The target is a bacterial type II toxin-antitoxin system toxin of the RelE/ParE family: MSLFTVLFTRSAKKDIDKLDSITKKRLKKKLEIYSQDPLPYSKKLVNSKVGEYRWRIGNHRVVFDLDQDKKQIVVLRI

The starting antibody Fv, numbered sequentially along each chain: VH: EVQLVESGGGLVQPGKSLKLSCEASGFTFSSYNMHWVRQAPGRGLESVAYIFSNGKTIKYADAVKGRFTVSRDNAKNLLFLQMNILKSEDTAMYYCARFQSGLDYWGQGTMVTVSS VL: DIQMTQSPSSLPASLGDRVTINCQASQDVIILLNWYQQKPGKAPKLLIYYIDKLADGVPSRFSGSGSGRDSSFTISSLESEDIGSYYCQQSMVLPFTFGPGTKLEIK

This is the structural model for those sequences.
């Protein structure tokens, strides 16, 4: 069972649809891991108007908001 | 133990209003996103409304936008669904559910019948 | 919105049968697809989340597979208590959407 709820905005979904198949496979694998513990591989974004944190997946950034107390991840952009 | 108990269902006429409640216990209610799901008699499951744990982000199904309002009182462990301008198509069992990767706990439902 | 379909809509089966139900999404949902069981007269129950992860307390005869747009749900050996309806659901993008359901009956 994952520890964190992961949701995608419509913008994030559109971004995913533009990814190649190799990057989508990497995202699928990483979501299983990151939904258990998102912070070890994340970087906090400073002065960002979009999102609090990012993960790097290949040459892409997954930008998300995190509420660790409420165990929620909202993916905003990729 | 996690419990969700819906109430407030009943028979109402088209065009009238009804407010459903869901009382949560056995978990930290304020930490979970919540969902209203309905099921017309003999039919499948249909999402109605989704509300984030902080009460600020809300999404509705198209069929209920502008007529239904979801809200929550985290201090009292209550989830609400205000249903206005009810139509016969809104006749369904209404379930309250907790979201954690999936809808992992459901109430037993409260029946809403909209009939002349 | 992401549309979900299921096949078959109705599935008569015998005790001990291997049963497979298919689910298709109109868009790629990655792994964010769940399966629910609803026994007659009861609320739905989460069986599987994220394509293939069993929810707590769910017997190992239930399984899921697939990815992207296509997924399936399998009961390895049907038992009498498995009668009911089964729904897939995407939980990637709000509003979440359910498949139309598959009614599983013992023949």
């Amino acid at each position: 069972m994952s520890l964190f709820t992961v949701l995608f905005t419509r913008s994030a979904k559109k971004d995913i649809d533009k990814l190649d198949s190799i990057t989508k496979k990497r995202l699928k694998k990483k979501l299983e891991i990151y939904s258990q513990d998102p912070l070890p591989y994340s970087k906090k974004l400073v002065n960002s108007k979009v999102g609090e944190y990012r993960w790097r997946i290949g040459n892409h950034r997954v930008v998300f908001d995190l509420d660790q107390d409420k165990k929620q991840i909202v993916v905003l952009r990729i | 133990e996690v419990q969700l108990v819906e109430s407030g269902g009943g028979l109402v006429q088209p065009g009238k209003s009804l407010k459903l409640s869901c009382e949560a216990s056995g978990f930290t209610f304020s930490s979970y996103n919540m969902h209203w799901v309905r099921q017309a008699p003999g039919r499948g499951l249909e999402s109605v409304a989704y509300i984030f744990s902080n009460g600020k982000t809300i999404k509705y199904a198209d069929a209920v936008k502008g007529r239904f309002t979801v809200s929550r009182d985290n201090a009292k462990n209550l989830l609400f669904l205000q249903m206005n301008i009810l139509k016969s198509e809104d006749t369904a069992m209404y379930y309250c559910a907790r979201f954690q990767s999936g809808l992992d706990y459901w109430g037993q439902g409260t029946m809403v019948t909209v009939s002349s | 919105d992401i549309q979900m379909t299921q096949s078959p809509s109705s599935l008569p089966a015998s005790l001990g049968d291997r049963v497979t139900i298919n689910c298709q999404a109109s868009q790629d949902v990655i792994i964010l697809l769940n399966w629910y069981q609803q026994k007659p007269g009861k609320a739905p129950k989460l069986l599987i989340y994220y394509i293939d992860k069993l929810a707590d307390g769910v017997p190992s005869r239930f399984s899921g597979s697939g990815s992207g747009r296509d997924s399936s749900f399998t009961i390895s050996s049907l038992e009498s208590e498995d009668i009911g309806s089964y729904y897939c659901q995407q939980s990637m993008v709000l509003p979440f959407t359910f498949g139309p359901g598959t009614k599983l009956e013992i023949k």

All structures and binding effects here are computed predictions, not experimental findings.

## Variant 1

Heavy-chain Y50I changes a tyrosine grazing target Thr5 and Leu7, and light-chain I31R an isoleucine resting against target Lys28, Leu31 and Glu32. Predicted outcome: loss of affinity. No reliable pose emerges. Arginine could pair with Glu32, but may sit poorly beside Leu31 and the positive Lys28.

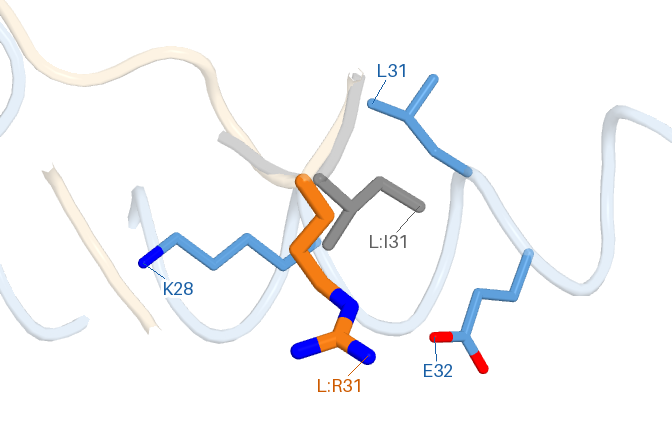
Light-chain I31R laid onto the earlier pose near target Lys28, Leu31 and Glu32, with the old side chain gray, the new one orange and the target blue. Dashes in these pictures mark polar contacts in a single prediction; only those that persist from model to model count as bonds in the text.

## Variant 2

Heavy-chain N33G/S53T alters residues that both hydrogen-bond to target Gln72, with Ser53 also touching target Lys70. The predicted effect is weaker binding. The pose is uncertain, but glycine cannot supply a side-chain hydrogen bond, which may contribute.

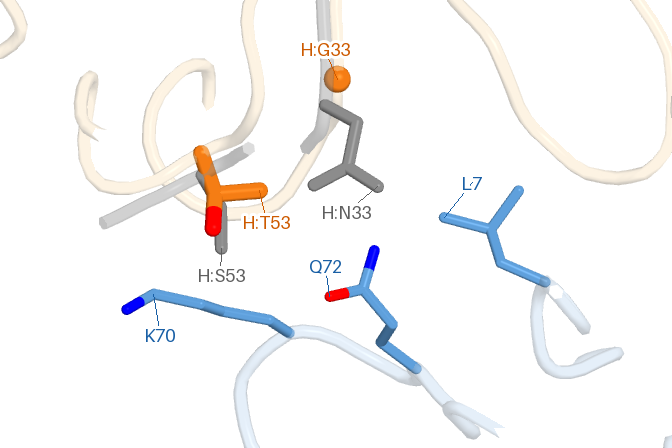
Heavy-chain N33G/S53T near target Leu7, Lys70 and Gln72.

## Variant 3

Light-chain I30W/I31R replaces Ile30, which contacts target Ile16 and Lys28, and Ile31 beside it. This pushes predicted binding downward, again without a dependable pose. Tryptophan may be too bulky, and arginine remains a suspect.

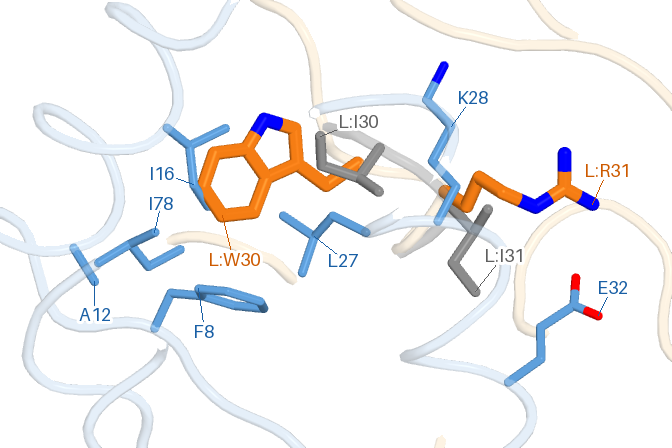
Light-chain I30W/I31R laid onto the earlier pose near target Phe8, Ile16, Lys28 and Glu32.

## Variant 4

In heavy-chain F99Y/light-chain V93I, the old residues touch target Thr5 and Lys13, respectively. The variant is predicted to perform like the running best, still the starting design, and is not kept. Both contacts persist and Ile93 also reaches target Phe8, so these modest enlargements seem tolerated.

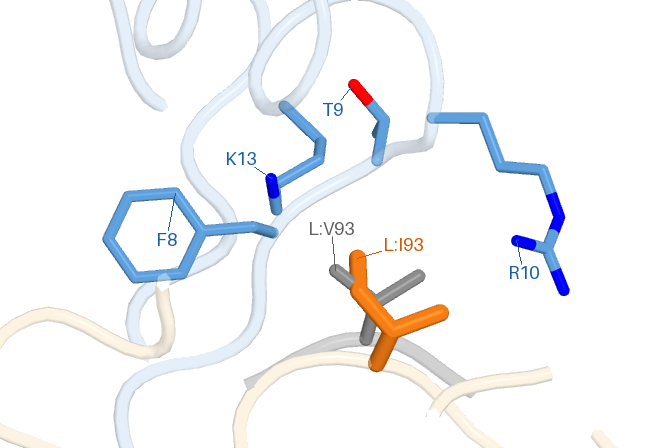
Light-chain V93I near target Phe8, Arg10 and Lys13.

## Variant 5

Heavy-chain F99Y/light-chain V93P revisits those positions, with proline replacing the valine against target Lys13. According to the prediction, the binder gets worse at holding the target, and its placement is unclear. Since F99Y was tolerated alongside isoleucine, proline is the likely culprit, perhaps by distorting CDR-L3.

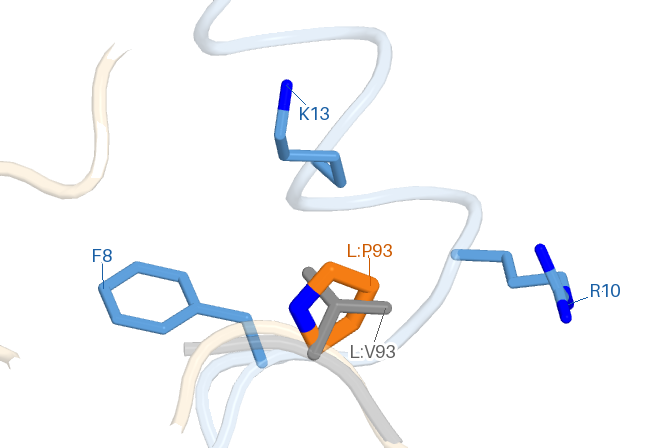
Light-chain V93P near target Phe8, Arg10 and Lys13.

## Variant 6

Heavy-chain K59W replaces a lysine close to target Arg10, and light-chain I30L reshapes the contact with target Ile16 and Lys28. Predicted outcome: gain of affinity, making this the running best. Trp59 finds no lasting contact, but a like-charge pairing disappears. Leu30 additionally reaches target Phe8, Leu27 and Leu31. Either reduced repulsion or a better hydrophobic fit could be responsible.

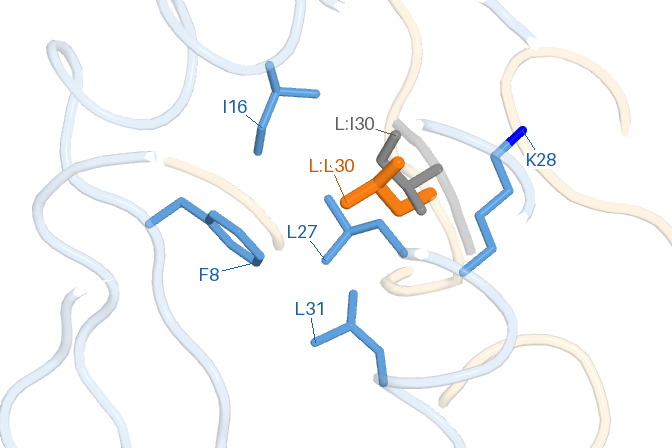
Light-chain I30L among target Phe8, Ile16, Leu27, Lys28 and Leu31.

## Variant 7

Light-chain Q27E/D28W changes a glutamine hydrogen-bonded to target Lys13 and an aspartate salt-bridged to target Lys24 and Lys28. Binding is expected to get neither stronger nor weaker, so the running best stands. Glu27 forms salt bridges with target Arg10 and Lys13 but approaches the negative Asp17. Trp28 trades its predecessor's salt bridges for packing against target Ile16 and Lys24. Gains and losses may cancel.

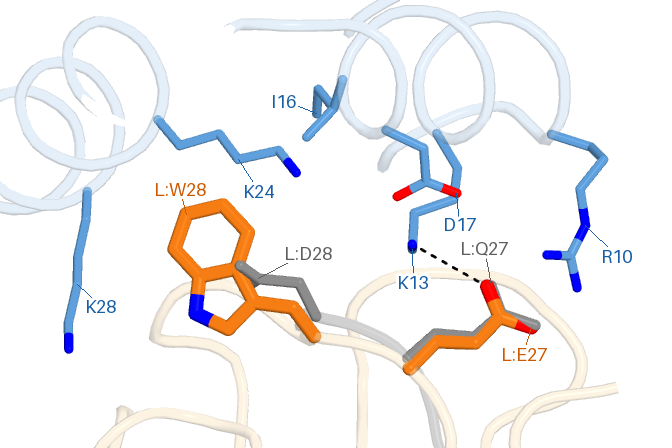
Light-chain Q27E/D28W near target Arg10, Lys13, Ile16, Asp17, Lys24 and Lys28.

## Variant 8

Heavy-chain S31K/Q100H replaces a serine brushing target Lys70 and a glutamine hydrogen-bonded to target Thr5 and the Leu3 backbone. Modelled binding moves upward, and both substitutions are kept. Lys31 forms a salt bridge with target Asp69, while His100 retains the Leu3 bond and lies against target Thr5 and Lys71. Both the charge pairing and the ring packing plausibly help.

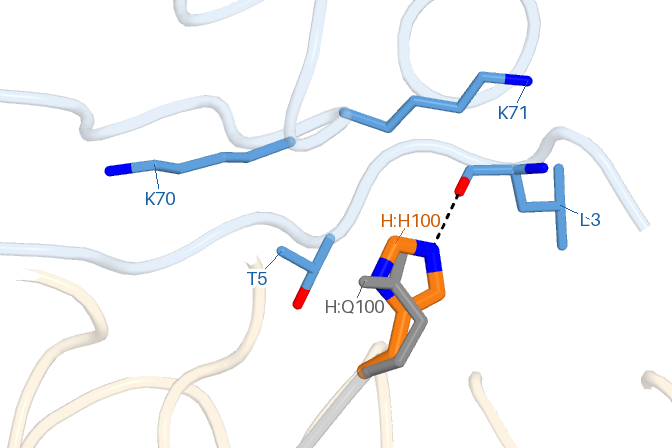
Heavy-chain Q100H near target Leu3, Thr5, Lys70 and Lys71.

## Variant 9

Heavy-chain S30T alters a serine at the margin of target Lys70. Light-chain M92P replaces a methionine that touches target Phe8, Lys13 and Ile16 and shares a backbone hydrogen bond with Phe8. The variant is predicted to underperform the running best by a wide margin, with no trustworthy pose. Proline lacks both an amide hydrogen and methionine's reach, making it the likelier cause.

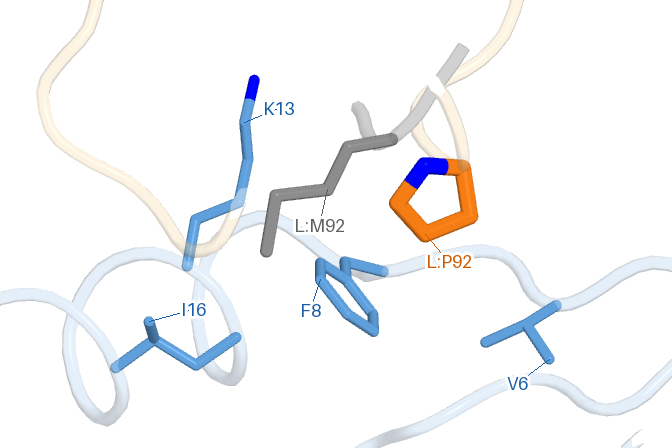
Light-chain M92P near target Val6, Phe8, Lys13 and Ile16.

## Variant 10

Heavy-chain S30D/H100S changes that same marginal serine and the histidine engaging target Leu3, Thr5 and Lys71. By the prediction, the binder becomes worse at holding the target. Asp30 and Ser100 make backbone hydrogen bonds to target Lys70 and Thr5, respectively, but these probably cannot replace the ring's packing and its bond to Leu3.

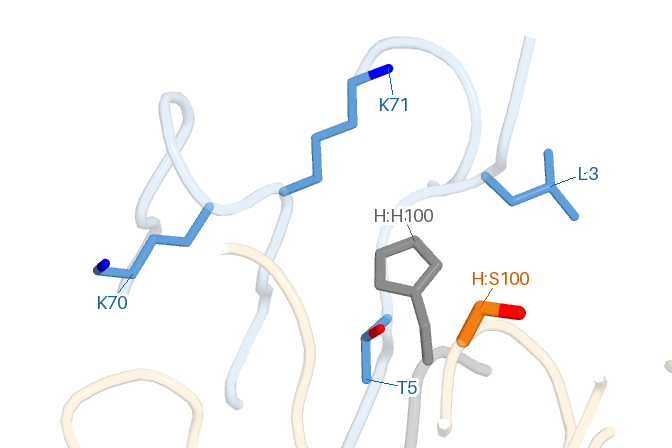
Heavy-chain H100S near target Leu3, Thr5, Lys70 and Lys71.

## Variant 11

Heavy-chain S101R replaces a serine whose backbone bonds to target Thr5. It comes with light-chain D28G/P95I, where Asp28 pairs with target Lys24 and Lys28, and Pro95 skims target Arg10. Predicted outcome: loss of affinity. Arg101 spreads across target Leu3, Phe4 and Thr5, but heavy-chain His100 loses its hold on Leu3 and Thr5. Gly28 forfeits the salt bridges, and Ile95 stays peripheral. The losses apparently outweigh arginine's additions.

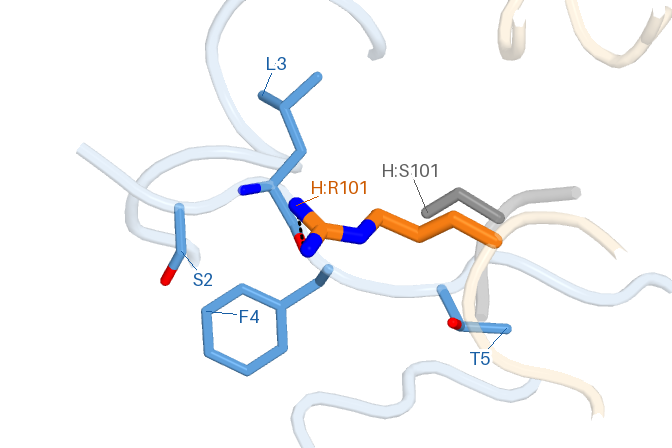
Heavy-chain S101R near target Ser2, Leu3, Phe4 and Thr5.

## Variant 12

Heavy-chain S101A/light-chain L32F changes the serine bonded to target Thr5 and a leucine touching target Phe8. The predicted effect is stronger binding, and this becomes the running best. Ala101 preserves the backbone bond, which needs no hydroxyl. Phe32 contacts target Val6 and Leu31 as well as Phe8, probably filling this hydrophobic patch better, although light-chain Leu30 gives up Phe8 and Leu31.

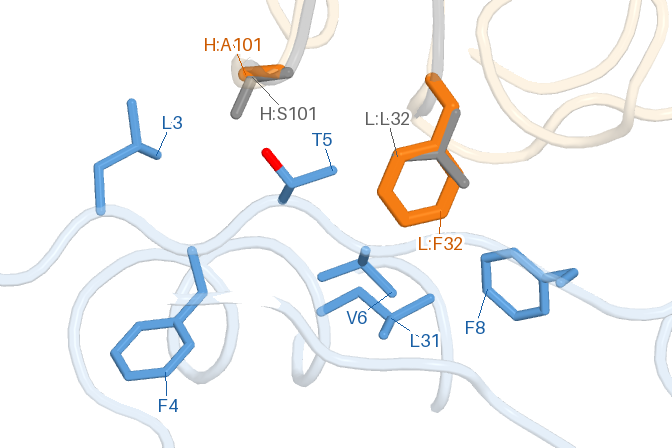
Light-chain L32F and heavy-chain S101A near target Thr5, Val6, Phe8 and Leu31.

## Variant 13

In heavy-chain F99L/light-chain I31F, the old phenylalanine touches target Thr5 and Leu7, and the isoleucine meets target Lys28, Leu31 and Glu32. The pair pushes predicted binding downward. Phe31 keeps the same partners, but both Leu99 and heavy-chain Phe52 lose contact with Leu7. Thinner coverage of that leucine may be the cost.

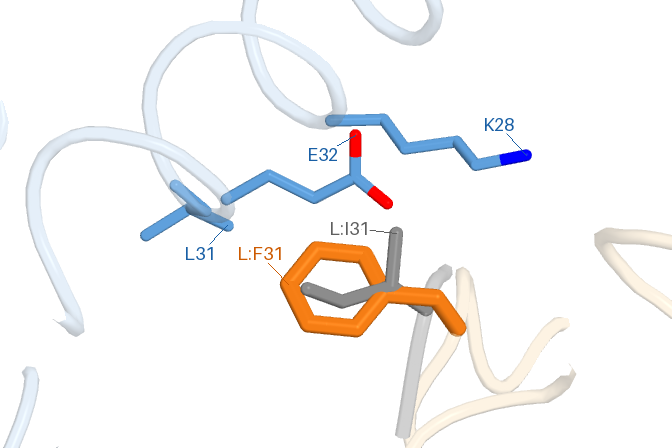
Light-chain I31F near target Lys28, Leu31 and Glu32.

## Variant 14

Light-chain I31F, against the same target helix, now comes with light-chain I51A and heavy-chain D104N, at positions with no persistent target contact. The variant is predicted to outperform the running best and replaces it. Phe31 again keeps isoleucine's partners, while Ala51 and Asn104 stay off the target, so the contacts do not explain the gain. The result does point toward F99L as the previous variant's liability.

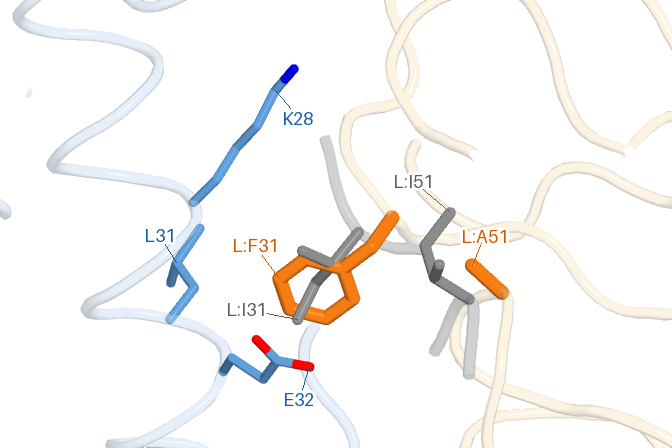
Light-chain I31F/I51A, with target Lys28, Leu31 and Glu32.

## Variant 15

Heavy-chain N33G/light-chain K53N replaces an asparagine hydrogen-bonded to target Gln72 and a lysine salt-bridged to target Glu32. According to the prediction, the binder holds the target less well. Neither new residue keeps a stable contact, and either missing polar interaction could account for the drop.

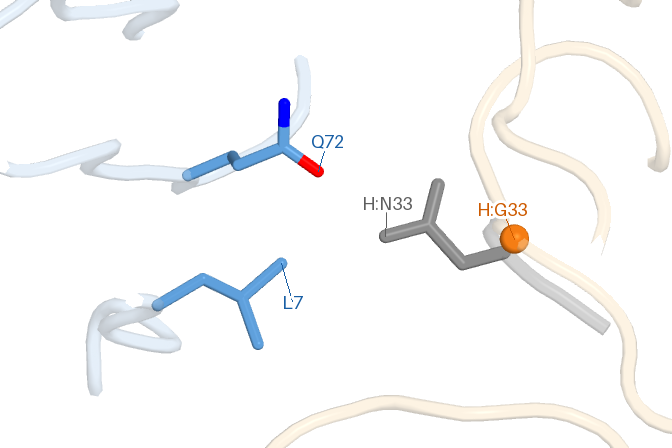
Heavy-chain N33G near target Leu7 and Gln72.

## Variant 16

Heavy-chain A101G/light-chain L30F changes the alanine bonded to target Thr5 and the leucine against target Ile16 and Lys28. Predicted outcome: loss of affinity. Gly101 keeps the backbone bond and Phe30 adds target Leu27 and Leu31, though light-chain Phe31 loses Lys28. The ring may crowd its neighbor, or glycine may loosen CDR-H3.

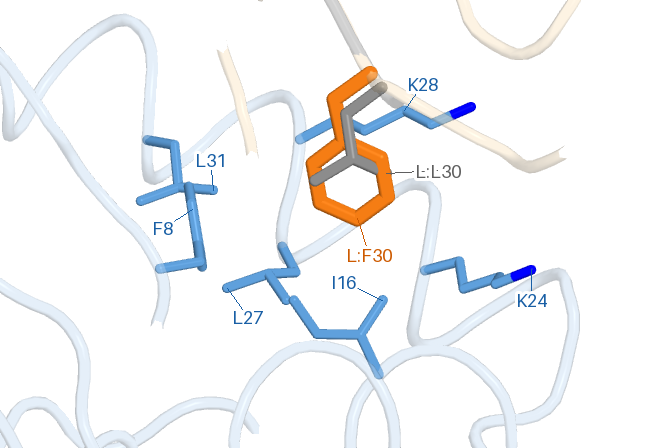
Light-chain L30F among target Phe8, Ile16, Leu27, Lys28 and Leu31.

## Variant 17

Light-chain L30Y/Y49F changes the same leucine and a framework tyrosine touching target Leu3. Binding is expected to get much weaker. Both new residues retain their partners, but light-chain Asp28, Phe31 and Phe32 lose target Lys24, Lys28 and Leu31, respectively. Another aromatic at position 30 may be disturbing CDR-L1, though Y49F could contribute.

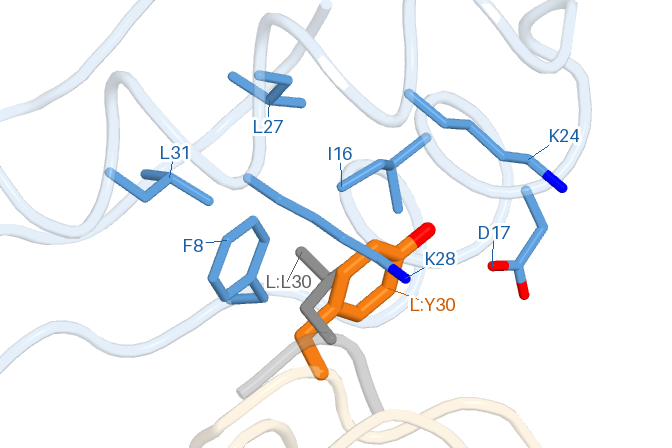
Light-chain L30Y near target Ile16, Lys24, Lys28 and Leu31.

## Variant 18

Light-chain F32L/K53H replaces the ring spanning target Val6, Phe8 and Leu31 and the lysine paired with target Glu32. Modelled binding moves downward. Leu32 reaches only Phe8, and His53, shorter and mostly neutral, forms no salt bridge. Both losses plausibly matter.

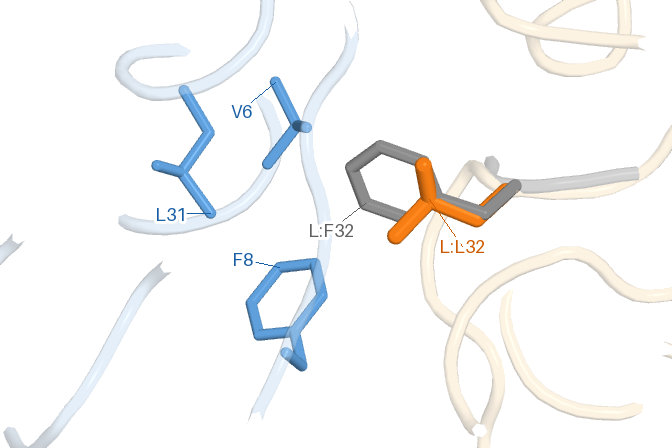
Light-chain F32L near target Val6, Phe8 and Leu31.

## What the target wants

The overall best is variant 14, carrying heavy-chain S31K/K59W/Q100H/S101A/D104N and light-chain I30L/I31F/L32F/I51A. It has a confidently modelled interface and is predicted to bind far better than the starting design.

Its sequence: VH: EVQLVESGGGLVQPGKSLKLSCEASGFTFSKYNMHWVRQAPGRGLESVAYIFSNGKTIWYADAVKGRFTVSRDNAKNLLFLQMNILKSEDTAMYYCARFHAGLNYWGQGTMVTVSS VL: DIQMTQSPSSLPASLGDRVTINCQASQDVLFFLNWYQQKPGKAPKLLIYYADKLADGVPSRFSGSGSGRDSSFTISSLESEDIGSYYCQQSMVLPFTFGPGTKLEIK

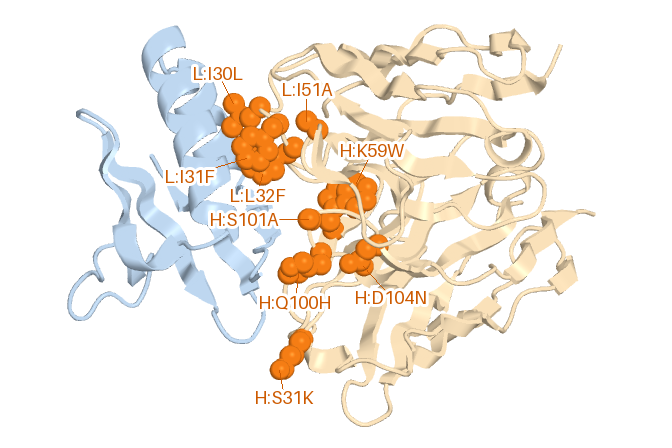
The whole final complex, with the target pale blue, the binder pale orange and side chains that differ from the start as orange spheres.

The predictions favor hydrophobic coverage of the target's first strand and neighboring helices. On the light chain, that means Leu30 against target Ile16 and Lys28, isoleucine or phenylalanine at 31, Phe32 across target Val6, Phe8 and Leu31, and Met92 against target Phe8. Heavy-chain Phe52 and Phe99 and light-chain Phe96 cover target Leu7. Backbone hydrogen bonds secure this region, from light-chain Met92 to target Phe8 and from a small residue, heavy-chain Ala101, to target Thr5. Heavy-chain His100 adds ring packing and a bond to the target Leu3 backbone.

Around this core, the predictions favor complementary polar partners: heavy-chain Lys31 for target Asp69, heavy-chain Asn33 for target Gln72, light-chain Asp28 for target Lys24 and light-chain Lys53 for target Glu32, with no positive charge at heavy-chain 59 beside target Arg10.

Although substitutions were always tested in combination, the predictions argue against proline at light-chain 92 or 93, aromatics at light-chain 30, arginine at light-chain 31, smaller side chains at heavy-chain 99 or 100, and giving up polar contacts without a replacement.